The target was the thiamine S protein from Bacteroidota.

Target sequence: MATVIIPTPLRKFTDQQASVKLDAETVQAAIDRLIELYPVLAQHLLDKEGQVRAFVRIFLEDEDILALDGPNTALKSDSTLSIIPAIAGGIDL

Starting antibody Fv, numbered sequentially along each chain: VH: QVQLVQSGAEVKKPGASVKVSCKASGYTSKIYIFHWVRQAPGQGLEWMGYIDPFDGDTNYHQNFKDRVTMTRDTSISTAYMELSRLRSDDTAVYYCAREDLLEDYYNFLDPWGQGTTVTVSS VL: DIVMSQSPSSLSASVGDRVTITCKSSQSLYSSFFEDNVFAWYQQKPGKSPKLLIYWADDRASGVPDRFSGSGSGTDFTLTISSLQPEDFATYYCQQARGPITFGQGTKLEIK

Co-folded model of the target and the binder:
């Protein structure tokens, strides 16, 4: 099962869980499974077209998935994903 | 426990440049941001910008963007801030501070380095 | 930039007093994305670097005594020290991160 690390400001939407374990073959499948488990996250992570919001970054281990295959990036059973919304000093949300 | 240790005090003449370093210790993740904040004598805090150590992406406050360069060396967990074309009103204590993107203080700065005093005088 | 205005600029108080410091922002600091205010308080003792006291407007940072509390939302925020101690002599800064980071001008707290 891959592990999705939930940053502190989003944990109120995941029952205070710092991480969520799930089965997925790709990053996109992992995000879809995460939203199945915690539907409120959809409005925080996805735009109205169902795509990950531009200001949300996703890392596989320590690599931004945009430097890999993006949403199609393959996962292993020991993969760790990190979800990083906009950072301090950035554009207003 | 993460600590930020900065390089020592600098004395510079107007027109010179200064490069301050900030080394993180006790860090186990690459998911953090280095911020730089300065404080002129007897004054408040002024945010200068940040560097994302993952890809080297920077965001500079408008007041500094034509004179500041922030870089990093991930192999030694160190961030750098270089300020060029110094003038007397750049005399200040320069702090680095961390934003931890996965821990309790997301969007806020903890810890801070000890500060580096830069004195610009003719 | 979002302007952060602190009041008062300085004050003197005795040990045991209740102290209130306010900070007003030029625009709302509430983020619908985070469902919270992107606002913090910092303490800076003479000759030292700032230390995070309060984050998300009302959450105490680790190791901060419970006599420190934060409150407020939107544009109006308050730091309260319920029973002032001698070690609380410091300058206090508010900070927003709703946009490019800005700090208040500081409030210097002196112990009588």
């Amino acid at each position: 099962m891959a592990t999705v690390i939930i940053p502190t400001p989003l944990r109120k939407f995941t029952d205070q869980q710092a991480s969520v374990k799930l089965d997925a073959e790709t990053v996109q499948a992992a995000i879809d499974r995460l939203i199945e488990l915690y539907p409120v996250l959809a409005q925080h992570l996805l735009d109205k077209e169902g795509q990950v919001r531009a200001f949300v970054r996703i890392f596989l281990e320590d690599e931004d998935i945009l430097a890999l295959d993006g949403p199609n990036t393959a996962l292993k059973s020991d993969s760790t994903l990190s979800i990083i919304p906009a950072i301090a000093g950035g554009i207003d949300l | 426990q993460v600590q930020l240790v900065q390089s020592g005090a600098e004395v510079k003449k107007p027109g010179a440049s200064v490069k301050v370093s900030c080394k993180a210790s006790g860090y186990t993740s690459k998911i953090y941001i280095f911020h730089w904040v300065r404080q002129a004598p007897g004054q408040g805090l002024e945010w200068m910008g940040y560097i994302d150590p993952f890809d080297g992406d920077t965001n500079y406050h408008q007041n500094f963007k034509d004179r500041v360069t922030m870089t990093r060396d991930t192999s030694i967990s160190t961030a750098y801030m270089e300020l060029s074309r110094l003038r007397s009103d750049d005399t200040a204590v320069y702090y680095c501070a961390r934003e931890d993107l996965l821990e309790d203080y997301y969007n806020f700065l903890d810890p801070w380095g000890q500060g580096t005093t830069v004195t610009v005088s003719s | 930039d979002i302007v952060m205005s602190q009041s008062p600029s300085s004050l003197s108080a005795s040990v045991g007093d209740r102290v209130t410091i306010t900070c007003k922002s030029s625009q709302s600091l509430y983020s619908s994305f985070f469902e919270d205010n992107v606002f913090a308080w910092y303490q800076q003792k003479p000759g030292k670097s700032p230390k995070l006291l309060i984050y998300w407007a009302d959450d105490r940072a680790s190791g901060v005594p419970d006599r420190f509390s934060g409150s407020g939302s939107g544009t109006d925020f308050t730091l309260t020290i319920s029973s002032l101690q001698p070690e609380d002599f410091a300058t206090y800064y508010c900070q927003q991160a709703r946009g490019p980071i800005t700090f208040g001008q500081g409030t210097k707290l002196e112990i009588k």

Every structure and binding outcome here came from computation, not from experiment.

## Light-chain Glu35Gly

We began with light-chain Glu35Gly, in CDR-L1, which was predicted to be deleterious. The glutamate had rested against target Phe13 and hydrogen-bonded to target His44, while its backbone bonded to target Lys12. The mutant could not be placed reliably on the target. Glycine removes the side chain and frees the backbone, and either effect may have mattered.

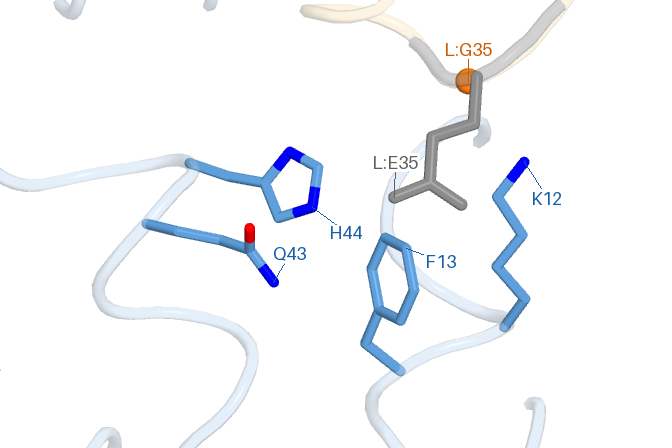
Light-chain Glu35Gly is shown near target Lys12, Phe13, Gln43 and His44, with the old side chain gray, the new residue orange and the target blue. Here and below, any dashes link polar atoms that lie close in one sampled model; some don't hold up in repeat predictions, and the text doesn't count them.

## Light-chain Glu35Asp

With light-chain Glu35Asp, computed binding went down from the starting design. Again, the model gave no trustworthy contacts. Aspartate keeps the charge but is one carbon shorter, so reaching target Phe13 and His44 probably took more length than it offered.

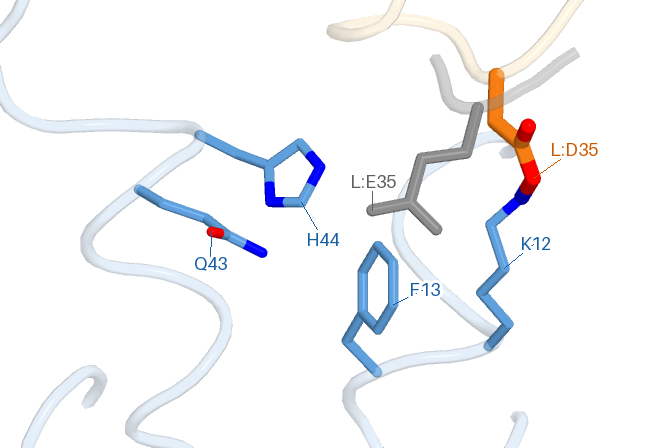
Light-chain Glu35Asp is shown with target Lys12, Phe13, Gln43 and His44.

## Heavy-chain Leu102Thr and light-chain Phe33Trp

This mutant combined heavy-chain Leu102Thr with light-chain Phe33Trp and was predicted to bind far more weakly. The CDR-H3 leucine had touched target Ile84, and the CDR-L1 phenylalanine had nestled among target Leu10, His44, Phe55, Pro85 and Leu93. Threonine offers less nonpolar surface, and tryptophan may have been too bulky. But the modelled arrangement was uncertain, and neither change could be blamed alone.

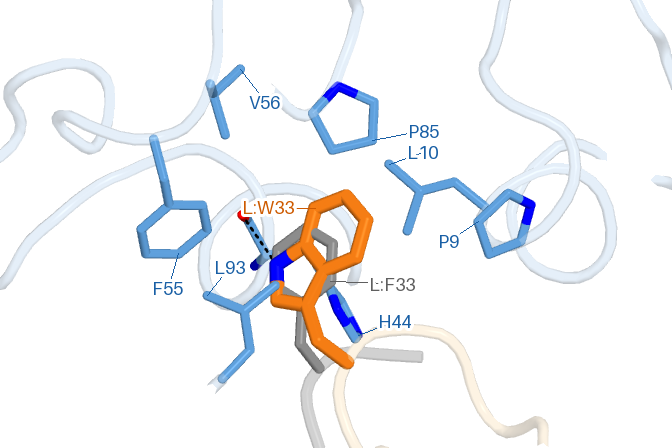
Light-chain Phe33Trp is shown among target residues including Leu10, His44, Phe55, Pro85 and Leu93.

## Heavy-chain His35Trp

Heavy-chain His35Trp, in CDR-H1, was predicted to destabilize the complex. The histidine had sat against target Ala88. A larger double ring may have crowded that spot, although there was no dependable structure to confirm it.

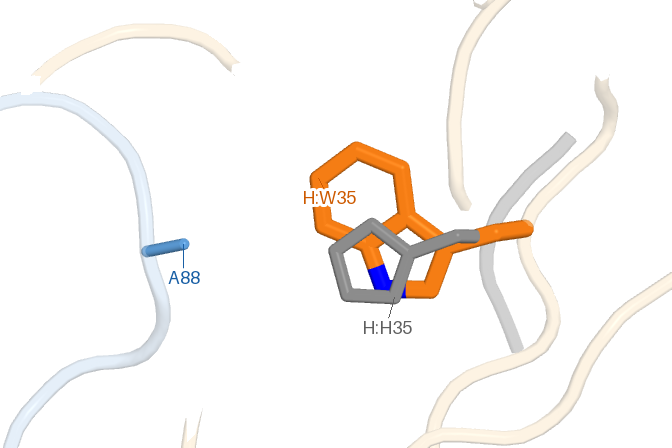
Heavy-chain His35Trp is shown beside target Ala88.

## Heavy-chain Ile31Glu and light-chain Phe33Tyr

When heavy-chain Ile31Glu was paired with light-chain Phe33Tyr, computed binding fell. The CDR-H1 isoleucine had met target Ile84, a poor partner for a charge, and tyrosine added a hydroxyl to a ring with largely nonpolar neighbours. Burying either polar group could have been costly, but how this mutant sat on the target remained unresolved. The starting design stayed in place.

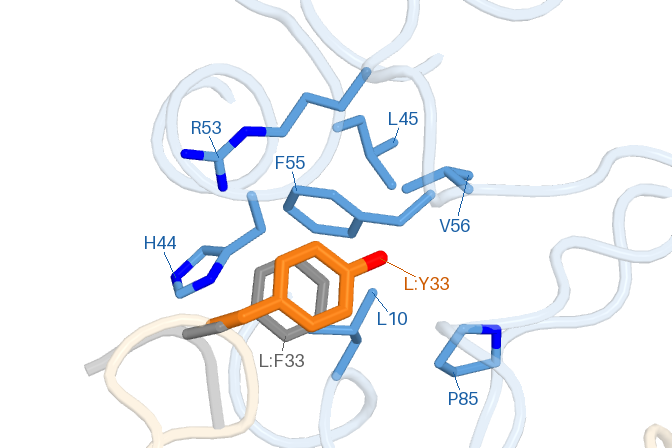
Light-chain Phe33Tyr is shown with target residues including Leu10, His44, Phe55 and Pro85.

## Heavy-chain Asn107Phe

Next came heavy-chain Asn107Phe, in CDR-H3, and it was predicted to be beneficial. The asparagine had hydrogen-bonded to the backbone of target Ala88. The phenylalanine instead lay against target Ala86, Ile87, Ala88 and Leu93.

Notice the trade. The asparagine's bond went, as did one from heavy-chain Tyr106 to the backbone of target Pro85, but covering this nonpolar patch apparently more than repaid them. New contacts also appeared elsewhere, including light-chain Ile101 with target Ala88. This mutant became the best design so far.

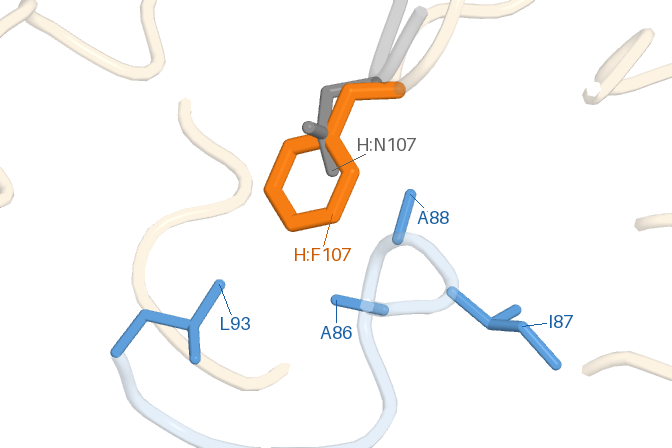
Heavy-chain Asn107Phe is shown with target Ala86, Ile87, Ala88 and Leu93.

## Heavy-chain Asp52Phe and Phe54Tyr

On that background, heavy-chain Asp52Phe and Phe54Tyr arrived together in CDR-H2, and computed binding went up sharply. Position 52 exchanged a salt bridge to target Arg57 for packing against both Arg57 and Phe59. At position 54, tyrosine kept the old ring's contacts with target Phe59 and Asp64, reached target Glu63, and hydrogen-bonded to Glu63 and the Asp64 backbone.

Why might that have helped? An aromatic ring can lie against an arginine or another ring, and a hydroxyl suits the polar edge of such a patch. The credit could not be divided, and both changes were carried forward.

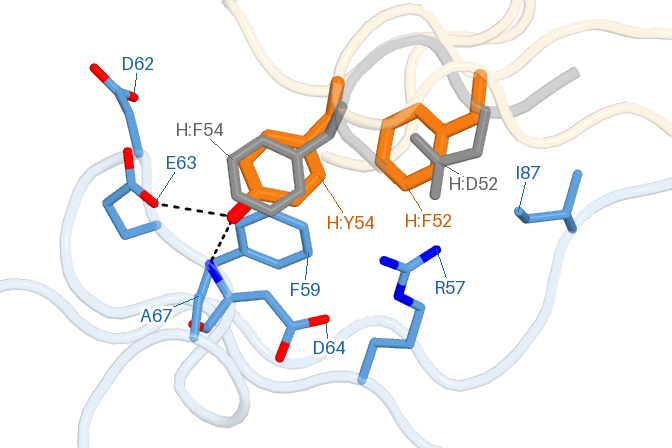
Heavy-chain Asp52Phe and Phe54Tyr are shown with target residues including Arg57, Phe59, Glu63 and Asp64.

## Heavy-chain Phe107Asp and light-chain Phe34Asp

Heavy-chain Phe107Asp with light-chain Phe34Asp was predicted to be strongly deleterious relative to the best design so far. The heavy-chain ring had covered target Ala86, Ile87 and Ala88, and the CDR-L1 ring had leaned on target Pro9. No reliable binding geometry emerged. The likely trouble was that small, charged side chains, which prefer water, had replaced rings facing nonpolar surfaces.

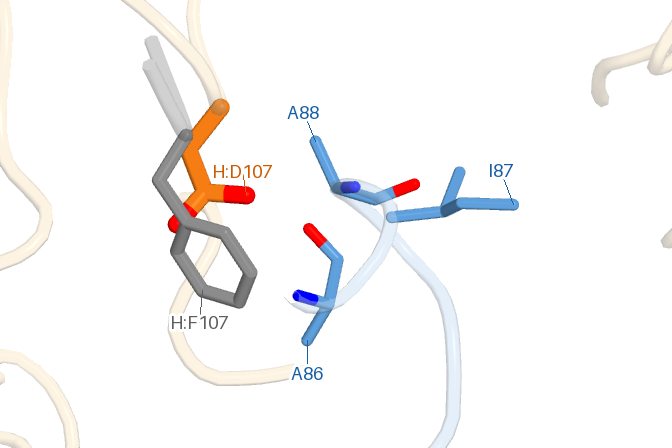
Heavy-chain Phe107Asp is shown with target Ala86, Ile87 and Ala88.

## Heavy-chain Tyr106Met and light-chain Ile101Tyr

The mutant carrying heavy-chain Tyr106Met and light-chain Ile101Tyr was predicted to bind more weakly. The CDR-H3 tyrosine had touched target Pro7, Pro9 and Pro85 and hydrogen-bonded to the backbone of target Ala86. Methionine kept only the Pro9 and Pro85 contacts. In CDR-L3, the isoleucine had fitted against target Ala88 and Gly89, which the new tyrosine merely grazed. Either loss could have contributed.

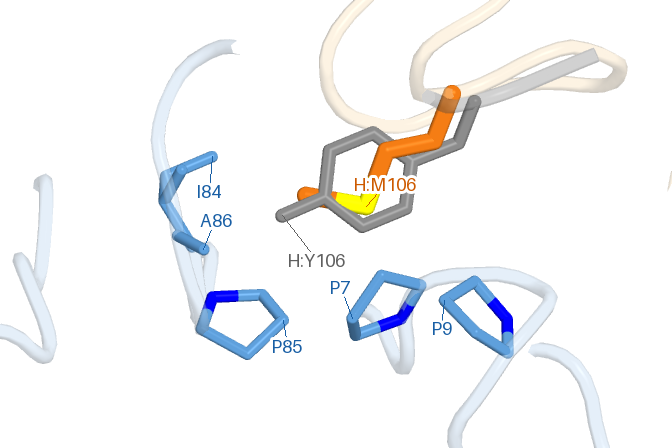
Heavy-chain Tyr106Met is shown with target Pro7, Pro9, Ile84, Pro85 and Ala86.

## Light-chain Glu35Asp and Ile101Tyr

Two familiar changes, light-chain Glu35Asp and Ile101Tyr, were together predicted to destabilize the complex. Aspartate retained the backbone bond to target Lys12 but lost touch with target Phe13 and His44, supporting our earlier guess about length. Tyrosine again only brushed target Ala88 and Gly89, while heavy-chain His35, Trp47 and Asn59 lost their contacts with that stretch. Perhaps the larger ring had nudged it away.

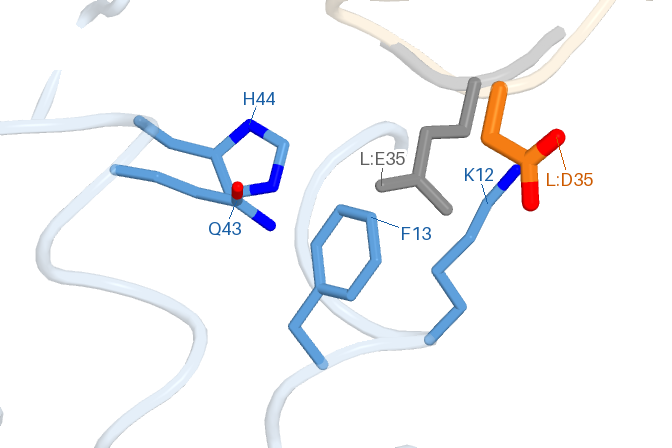
Light-chain Glu35Asp is shown near target Lys12, Phe13, Gln43 and His44.

## Heavy-chain Lys30Asn and Glu99Met

With heavy-chain Lys30Asn and Glu99Met, computed binding went down. The CDR-H1 lysine had formed a salt bridge with target Asp62, which the shorter, uncharged asparagine hardly reached. The CDR-H3 glutamate had touched target Ala88 and hydrogen-bonded to its backbone, whereas methionine only skimmed target Ile87. Heavy-chain His35, Trp47 and Asn59 also lost their hold on target Ala88 and Gly89. The glutamate may have anchored that segment, though it was never changed alone.

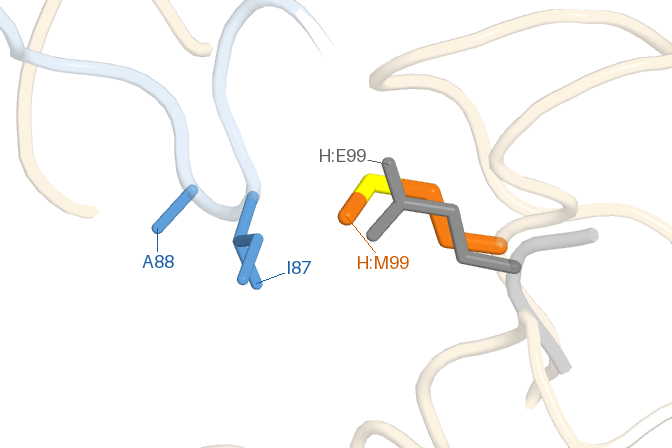
Heavy-chain Glu99Met is shown with target Ile87 and Ala88.

## Heavy-chain Glu103Ser

Heavy-chain Glu103Ser, in CDR-H3, gave a mutant predicted to bind more tightly. Both residues bonded to target Thr8 through their backbone, so the direct contact did not explain the gain. Elsewhere, heavy-chain Asp104 gained a backbone bond to target Thr8, and light-chain Phe34 met target Pro85. A smaller, uncharged residue may have let the loop settle differently. The serine joined the best design so far.

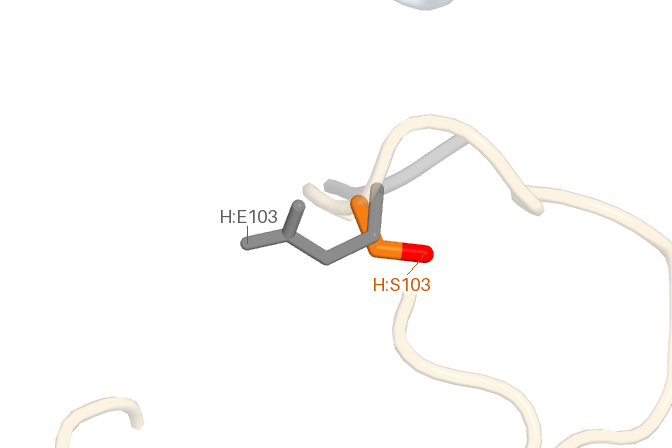
Heavy-chain Glu103Ser is shown with no target residue close enough to be drawn.

## Heavy-chain Tyr106Phe and light-chain Arg98His

Combining heavy-chain Tyr106Phe with light-chain Arg98His was predicted to be deleterious. Phenylalanine preserved the packing against target Pro7, Pro9 and Pro85 but, lacking a hydroxyl, lost the bond to the backbone of target Ala86. In CDR-L3, the salt bridge to target Asp92 gave way to packing and a backbone hydrogen bond with target Leu93. Those new contacts seemingly did not make up for the polar ones lost.

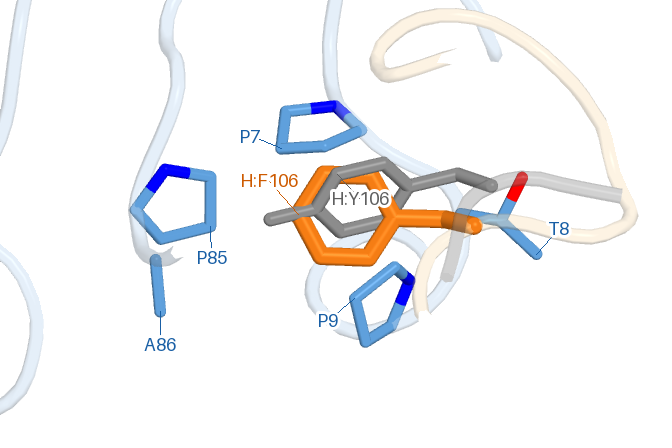
Heavy-chain Tyr106Phe is shown with target Pro7, Thr8, Pro9, Pro85 and Ala86.

## Heavy-chain Asp55Gly and Asp104Trp

Heavy-chain Asp55Gly and Asp104Trp together were predicted to destabilize the complex severely. Each aspartate had paired with a target arginine: Asp55, in CDR-H2, with Arg57, and Asp104, in CDR-H3, with Arg11. Glycine made no lasting contact, and tryptophan rested on target Thr8 without the former backbone bond. Heavy-chain Asp57 took over a bridge to target Arg57, but that apparently fell short of replacing the original pairings.

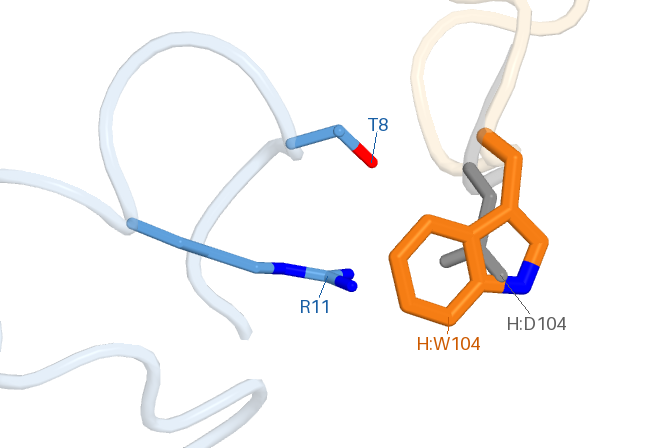
Heavy-chain Asp104Trp is shown with target Thr8 and Arg11.

## Light-chain Arg98Lys

Light-chain Arg98Lys was predicted to be neutral. Lysine kept the salt bridge to target Asp92 and also packed against it, while heavy-chain Leu101 lost contact with target Ile87. Either positive side chain seemed to serve here, and the best design so far kept its arginine.

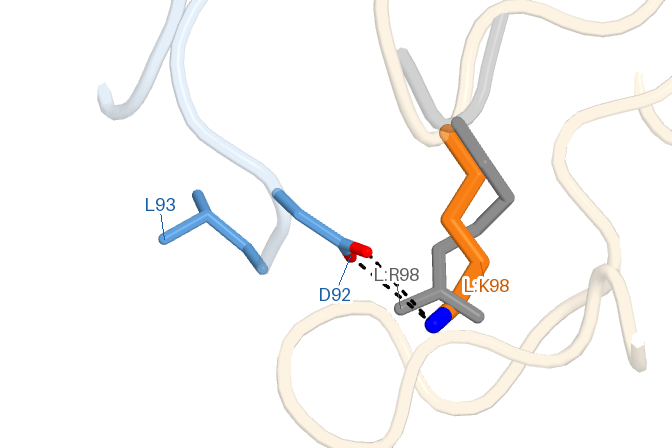
Light-chain Arg98Lys is shown with target Asp92 and Leu93.

## Heavy-chain Lys30Arg

Heavy-chain Lys30Arg left computed binding about the same. Like lysine, arginine touched target Asp62, and it added a salt bridge to target Glu63. That bridge brought no clear gain, perhaps because water competed for the charges, and the change was not kept.

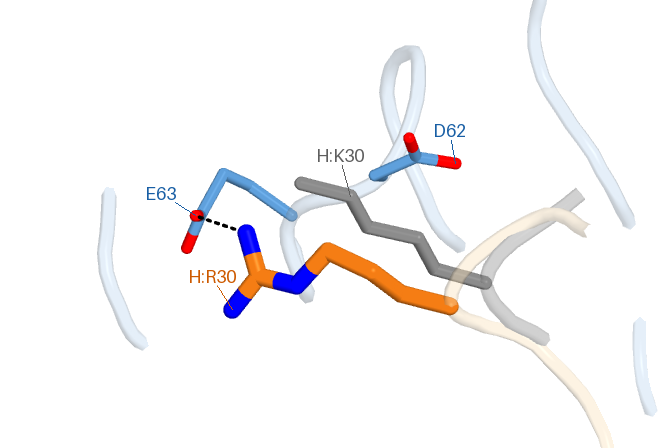
Heavy-chain Lys30Arg is shown with target Asp62 and Glu63.

## What the predictions favored

So where did we end up? The best design overall carried heavy-chain Asp52Phe, Phe54Tyr, Glu103Ser and Asn107Phe. It was predicted to bind far more tightly than the starting antibody, with a confidently modelled interface.

Final sequence: VH: QVQLVQSGAEVKKPGASVKVSCKASGYTSKIYIFHWVRQAPGQGLEWMGYIFPYDGDTNYHQNFKDRVTMTRDTSISTAYMELSRLRSDDTAVYYCAREDLLSDYYFFLDPWGQGTTVTVSS VL: DIVMSQSPSSLSASVGDRVTITCKSSQSLYSSFFEDNVFAWYQQKPGKSPKLLIYWADDRASGVPDRFSGSGSGTDFTLTISSLQPEDFATYYCQQARGPITFGQGTKLEIK

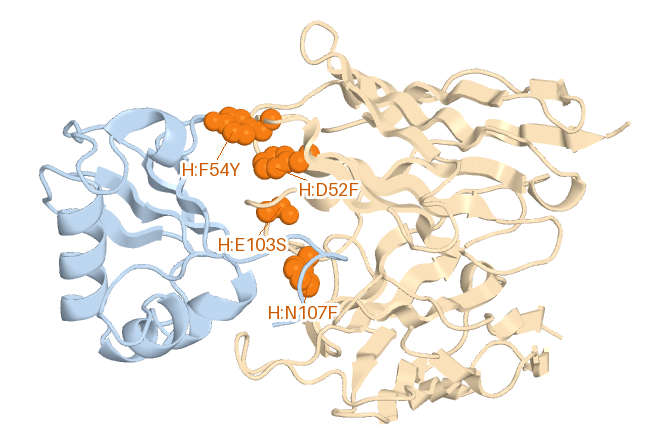
The whole final complex is shown with the target pale blue, the binder pale orange and the side chains that differ from the start as orange spheres.

Above all, the predictions favored aromatic rings on the target's nonpolar patches. That meant heavy-chain Phe107 over target Ala86 to Ala88, and the heavy-chain pair Phe52 and Tyr54 around target Phe59, with the tyrosine also bonding to the acidic edge. Heavy-chain Tyr106 and light-chain Phe33 and Phe34 covered the target's prolines and their neighbours.

Around those rings, they favored keeping complementary charges: heavy-chain Asp55 and Asp104 opposite target Arg57 and Arg11, and arginine or lysine at light-chain 98 opposite target Asp92. Light-chain 35 did best with the full reach of glutamate, heavy-chain Glu99 held the backbone of target Ala88, and heavy-chain 103 did better as a small serine.

They argued against extra bulk at heavy-chain 35 and light-chain 101 beside target Ala88, against charges facing nonpolar patches, and against giving up established salt bridges or hydrogen bonds without substantial packing in return. Many of those warnings came from paired changes, so they were firmer for the combinations than for any one residue.